Scientist: How does a binder hold a site that mixes acidic side chains, exposed hydrophobic ones and a strand's backbone? The target is an acylphosphatase from Chitinophagaceae, and the binder is a nanobody, numbered sequentially.

Target sequence: MQKTVAITVRGKVQGVWFRRYTLEKAQQLLLTGTVRNTPDGDVAVVATGTEDQLADFIEWCWMGSPKSKVTSVTVEDKELQKFEGFEVVR

Starting nanobody: QVQLVESGGGLVQAGASLRLSCAASGSISLYRIIAMGWYRQAPGKQRELVAAILDKTGGTNYADSVKGRFTISRDRAKNMVYLQMNSLKPEDTAVYYCNFLLLRGMRSYDSWGQGTQVTVSS

Modelled complex:
Amino acid sequence: MQKTVAITVRGKVQGVWFRRYTLEKAQQLLLTGTVRNTPDGDVAVVATGTEDQLADFIEWCWMGSPKSKVTSVTVEDKELQKFEGFEVVR
Amino acid sequence: QVQLVESGGGLVQAGASLRLSCAASGSISLYRIIAMGWYRQAPGKQRELVAAILDKTGGTNYADSVKGRFTISRDRAKNMVYLQMNSLKPEDTAVYYCNFLLLRGMRSYDSWGQGTQVTVSS
């Protein structure tokens, strides 16, 4: 059973290879979707997968990339959206 | 409705230790706990993350200013999170808040306590 979520990651999360590590983690968890930097300094993810895969991914987002400093994570449930893979978007 | 109650704060001398506790009660069983943490806010400053612990993996994250001095831990069966604070310094003076990141229906909810004062005198 697939679900789609929007995740906002706040903190020192841009300029620290966050999106690259996100891509790698999403691929390990078999998630599809996108990750992008936002104009206000956050990282935004849209991800599709099972509830368990998504929960594991959300927990990972709290750790983030090695140089990141995550201070909050928020998650919104979304209508199911299908993606062909997981990609970094500008 | 989830309720968080912090305890263990107080006034201590520099170099002393304190242990903070946070208990979750109410409808907590209706949520998936993702992470638990401690934040602090000193007068005139923004609230900052002190330490977080991930529920499933037990991974931890600490602010640089407290690494090596503070230890976060949790008791998953009791829905409790703790902060052991050693080698306290005057700059640790703040109100300490616990926070749980909860999911229900793949939507996140932040639950916060009322805070406990920690004052460290030189």

Colleague: Every structure and outcome here is a model's prediction, not an experimental result. The nanobody's loops initially cover the target helix carrying Ile58, Glu59 and Trp62, while CDR3 also pairs with the strand at target Val75. Each round mutates the best nanobody so far, the parent sequence.

Scientist: For binding, is Arg107→Val in CDR3 an improvement or a regression?

Colleague: Neither; it is predicted to perform on par, so arginine stays. A salt bridge to target Glu76 gives way to packing against target Asp77, and binder Leu49 meets target Thr71, perhaps compensating.

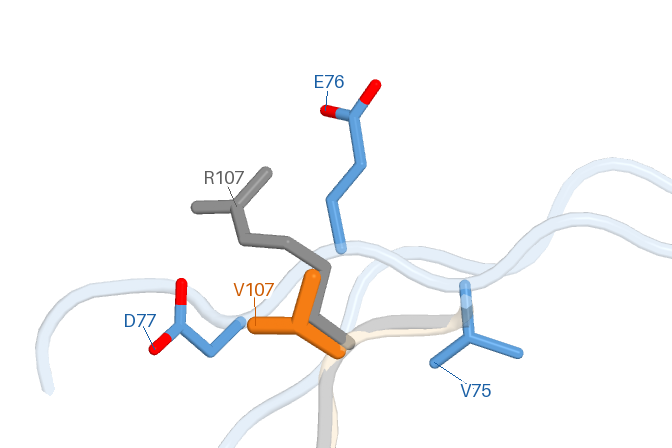
Arg107→Val beside target Val75, Glu76 and Asp77, with the old side chain gray, the new orange and target residues blue. Dashes in these pictures mark polar contacts in a single prediction; some don't hold up in repeat predictions, and the text doesn't count them.

Scientist: Is Met106→Asn, next door, predicted to bind more strongly?

Colleague: No, it is expected to bind far more weakly. Methionine lies against target Val5, Glu51 and Leu54; asparagine reaches only Val5, and binder Arg107 loses its salt bridge. This patch probably needs a long nonpolar chain.

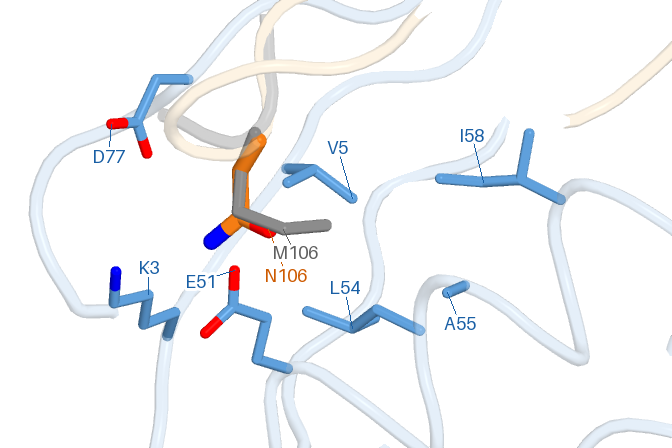
Met106→Asn near target Val5, Glu51 and Leu54.

Scientist: What does Asp55→Tyr in CDR2 do to complex formation?

Colleague: It is predicted to favour it, and tyrosine joins the parent sequence. The backbone hydrogen bond to target Glu59 persists; binder Leu49 gains contact with target Thr71, while binder Thr57 loses a bond to Glu59. Removing negative charge near an acidic helix may be what helps.

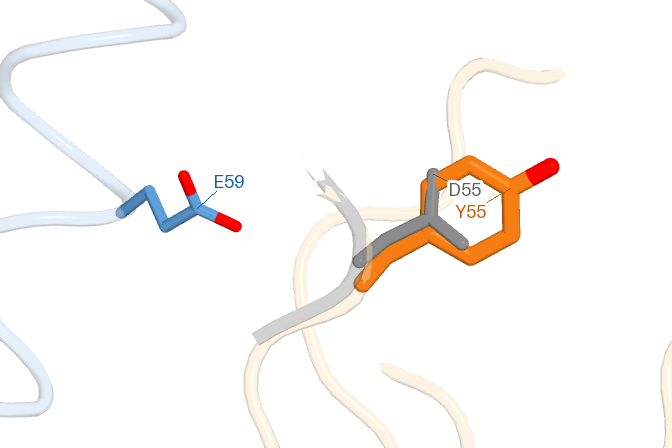
Asp55→Tyr beside target Glu59.

Scientist: Could Arg32→Tyr in CDR1, with Tyr55→Trp, cost some grip?

Colleague: Yes, the modelled grip loosens. Binder position 32 still touches target Ala55 but loses its salt bridge to target Asp52, and the tryptophan only grazes target Glu59, without the backbone bond. Either loss could matter.

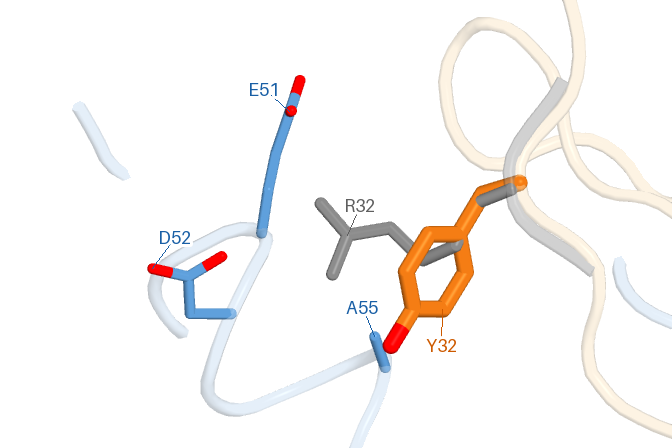
Arg32→Tyr near target Glu51, Asp52 and Ala55.

Scientist: Does Ile34→Phe in CDR1, with Gly59→Arg in CDR2, hurt binding?

Colleague: Yes, predicted binding suffers greatly. The isoleucine rests against target Ile58 and Glu59, and the glycine brushes target Met63. Larger residues may crowd the helix, but the variant cannot be placed reliably, so contacts cannot settle this.

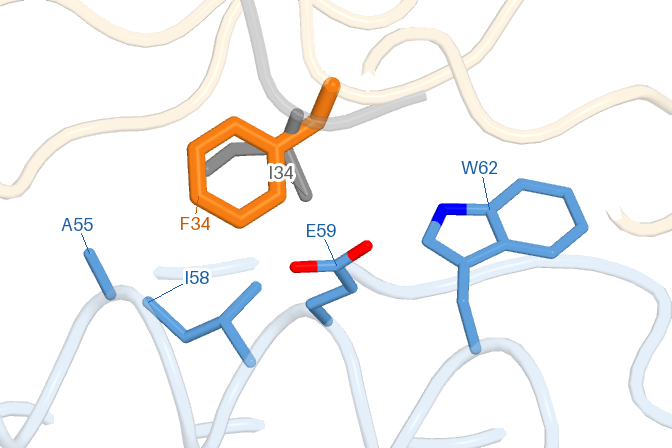
Ile34→Phe with target Ile58, Glu59 and Trp62.

Scientist: Your verdict on Leu101→Met in CDR3: tighter, looser or the same?

Colleague: Tighter, by prediction, and it is carried forward. Leucine contacts only target Trp62, whereas methionine also reaches target Ile58 and Val73, plausibly through its length and flexibility. Binder Arg107 adds a salt bridge to target Asp77.

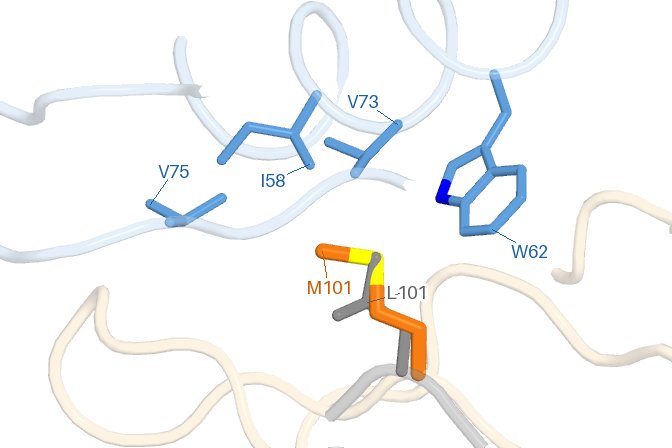
Leu101→Met among target Ile58, Trp62 and Val73.

Scientist: Is Met101→Asn a step forward or back?

Colleague: Neither; computed binding is on par, so methionine stays. Asparagine keeps the packing on target Trp62 and hydrogen-bonds to both that residue and the backbone of target Val73. Those bonds may offset its smaller nonpolar surface.

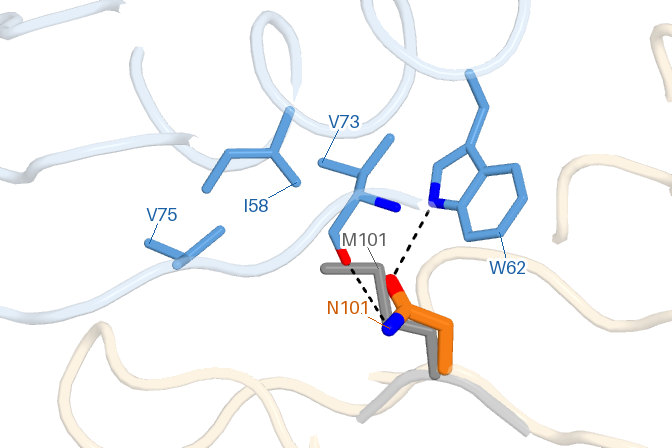
Met101→Asn among target Ile58, Trp62 and Val73.

Scientist: Should Leu54→His in CDR2 bind more strongly?

Colleague: No, far more weakly in the prediction. Leucine covers target Glu59, Trp62 and Met63. A polar ring probably suits that largely greasy patch poorly, though the variant has no trustworthy placement to inspect.

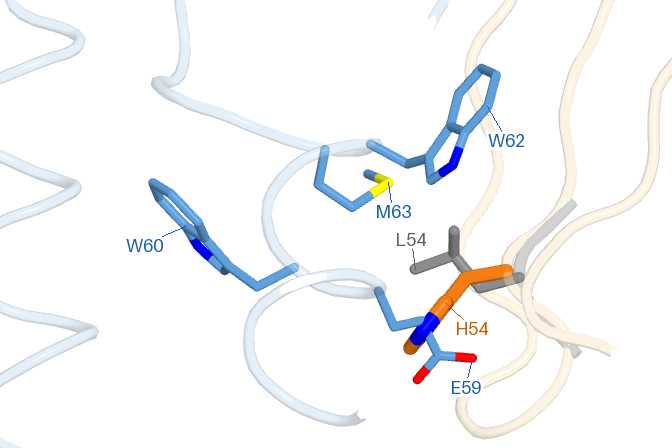
Leu54→His laid onto the earlier design's pose, near target Glu59, Trp62 and Met63.

Scientist: How do Leu103→Ser and Ser108→Ala, both in CDR3, affect complex formation?

Colleague: It is predicted to be strongly disfavoured. In the parent sequence both residues touch target Val75, and Ser108 hydrogen-bonds to its backbone. The variant sits differently, with Ser103 bonding to target Glu59 and Ala108 against target Glu59 and Trp60. Either mutation could have released the strand.

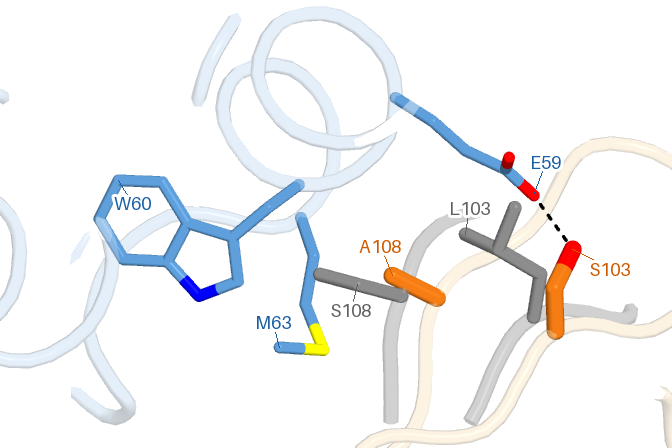
Leu103→Ser and Ser108→Ala near target Glu59, Trp60 and Met63, with the old binder laid onto the new pose.

Scientist: Could Thr57→Gly in CDR2, plus Ser108→Thr, weaken the hold?

Colleague: Yes, the predicted hold loosens sharply. Glycine gains a backbone bond to target Glu59, which Thr57 hardly contacts. Binder position 108 keeps its hydrogen bonds but stops packing against target Thr74 and Val75, and binder Met101 leaves target Ile58. This round cannot apportion the blame.

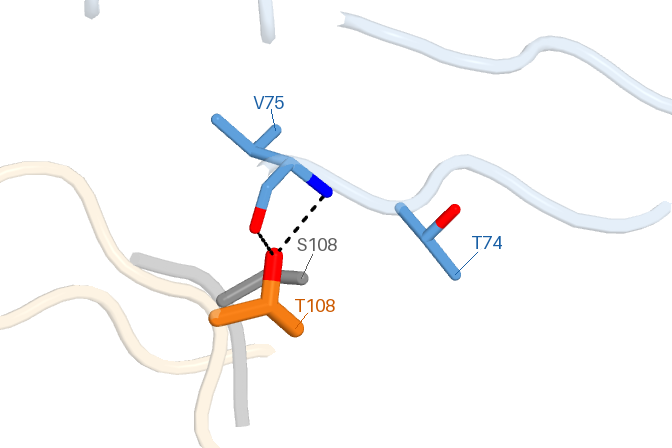
Ser108→Thr beside target Thr74 and Val75.

Scientist: Does Ile34→His harm binding?

Colleague: Yes, severely, the model predicts. Histidine retains the packing on target Ile58 and Glu59 and even bonds to the latter's backbone. However, binder Arg32 loses target Asp52 and Ala55, and binder Tyr55 loses its backbone bond. Accommodating the ring seems to cost other contacts.

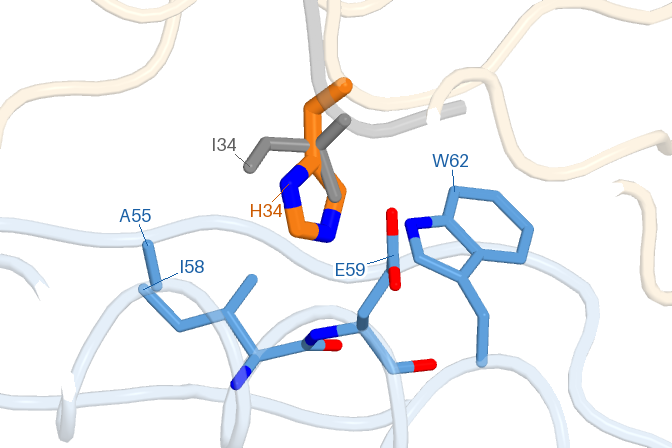
Ile34→His near target Ala55, Ile58 and Glu59.

Scientist: And Ser108→Thr alone: tighter, looser or the same?

Colleague: Looser, as computed. One hydrogen bond to target Val75 survives, but the backbone pairing and the packing on target Thr74 and Val75 disappear. Binder Met101 again leaves target Ile58. The extra methyl group may not fit against the strand.

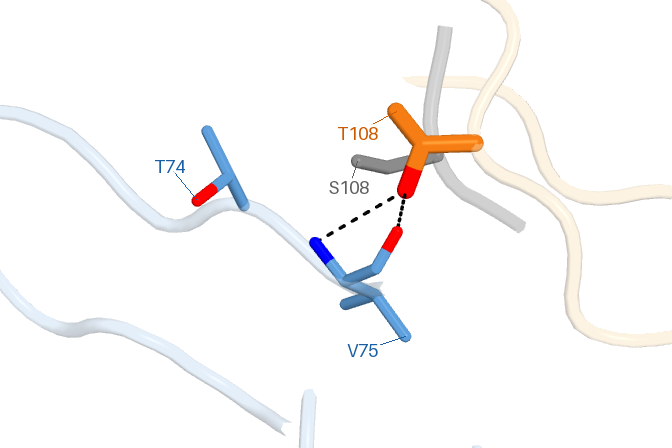
Ser108→Thr with target Thr74 and Val75.

Scientist: Is Ala52→Val in CDR2, with Met101→Asn, an improvement or a regression?

Colleague: A predicted improvement, and both enter the parent sequence. Valine, like alanine, touches target Trp62, while asparagine again bonds to target Trp62 and Val73. Binder Asn61 trades a bond to target Val70 for packing on target Met63. Since asparagine alone is neutral, valine appears to tip the balance, perhaps by filling space beside the tryptophan.

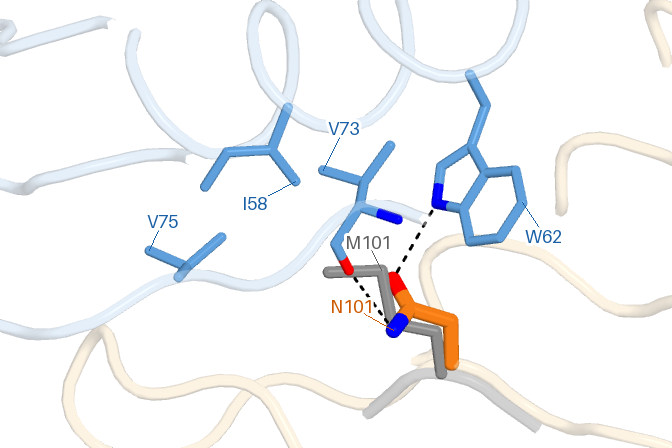
Met101→Asn near target Trp62, Val73 and Val75.

Scientist: Is Gly59→Met expected to strengthen binding?

Colleague: No, predicted binding is comparable, and glycine stays. Methionine settles against target Met63, which glycine only skims. Meanwhile target Glu59 loses its bonds to binder Thr57 and gains one to binder Tyr55, so the changes may cancel.

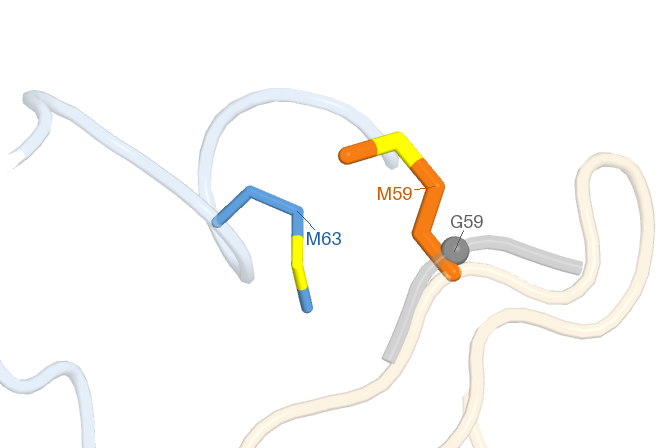
Gly59→Met beside target Met63.

Scientist: What does Thr57→Asn mean for complex formation?

Colleague: It is predicted to leave it unaffected, so threonine remains. Asparagine gives up threonine's hydrogen bonds to target Glu59, suggesting that they contribute little, perhaps because water can replace them.

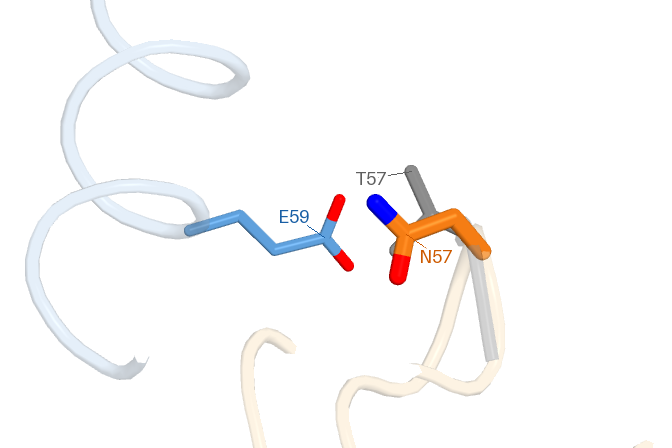
Thr57→Asn beside target Glu59.

Scientist: Could Arg32→Ser with Ser108→Asp cost any grip?

Colleague: Yes, a great deal in the model. Serine abandons target Asp52 and Ala55. Aspartate still touches target Thr74 and Val75 but loses the backbone pairing. Both mutations make the binder more negative against an acidic site, which may add to the damage.

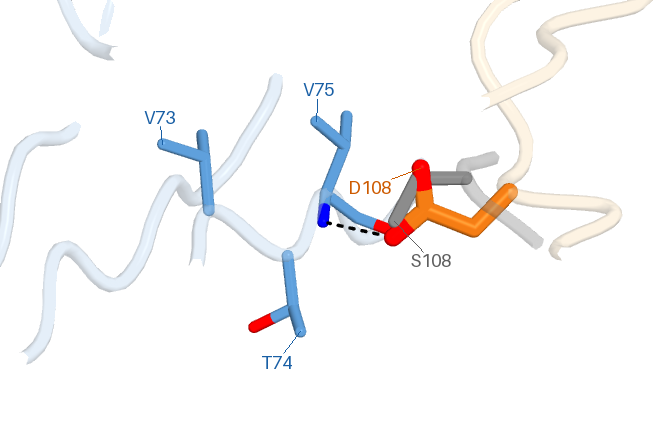
Ser108→Asp near target Val73, Thr74 and Val75.

Scientist: Your verdict on Leu54→Ile?

Colleague: About the same predicted binding, so leucine stays. Isoleucine also covers target Glu59, Trp62 and Met63, although binder Thr57 loses its bonds. Given the histidine result, aliphatic character seems more important here than branching.

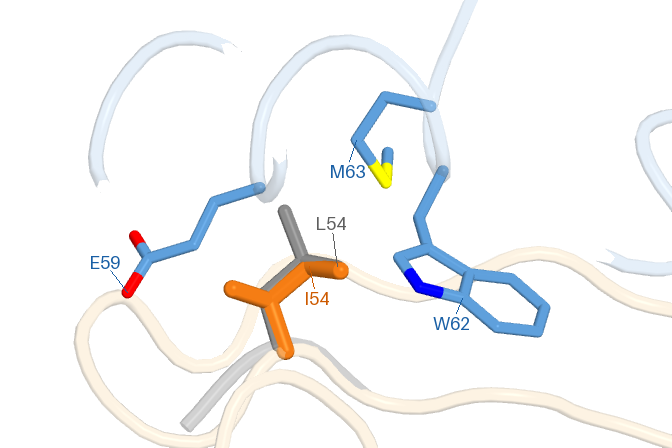
Leu54→Ile against target Glu59, Trp62 and Met63.

Scientist: Which design comes out best overall?

Colleague: The one carrying Ala52→Val, Asp55→Tyr and Leu101→Asn. It is predicted to bind far better than the start, with a confidently modelled interface.

Final nanobody: QVQLVESGGGLVQAGASLRLSCAASGSISLYRIIAMGWYRQAPGKQRELVAVILYKTGGTNYADSVKGRFTISRDRAKNMVYLQMNSLKPEDTAVYYCNFNLLRGMRSYDSWGQGTQVTVSS

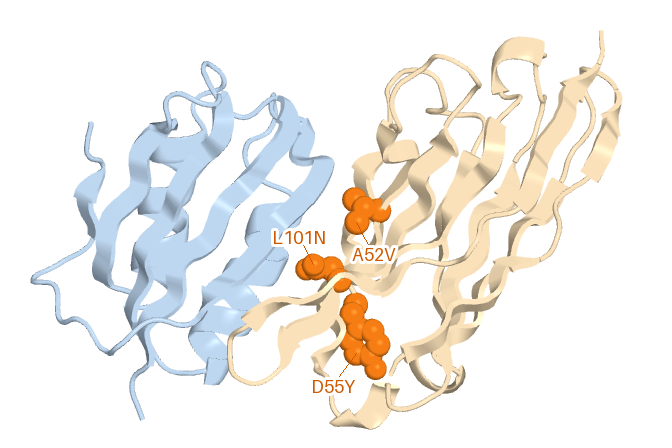
The final complex, with the target pale blue, the binder pale orange and side chains that differ from the start as orange spheres.

Scientist: So what does this target want from a binder?

Colleague: The predictions favour aliphatic residues at binder positions 34, 52 and 54, against the helix around target Ile58 and Trp62. Position 101 can either pack with methionine or hydrogen-bond with asparagine. Further along CDR3, they favour a long nonpolar residue at 106, a small serine at 108 pairing with target Val75, and probably leucine at 103. Near the target's acids, tyrosine is preferred to aspartate at 55, and binder Arg32 looks worth keeping, though it is never mutated alone.

Binder positions 57, 59 and 107 tolerate some change. The predictions argue against histidine at 34 or 54, a short polar residue at 106, branching at 108 and, more tentatively, added negative charge.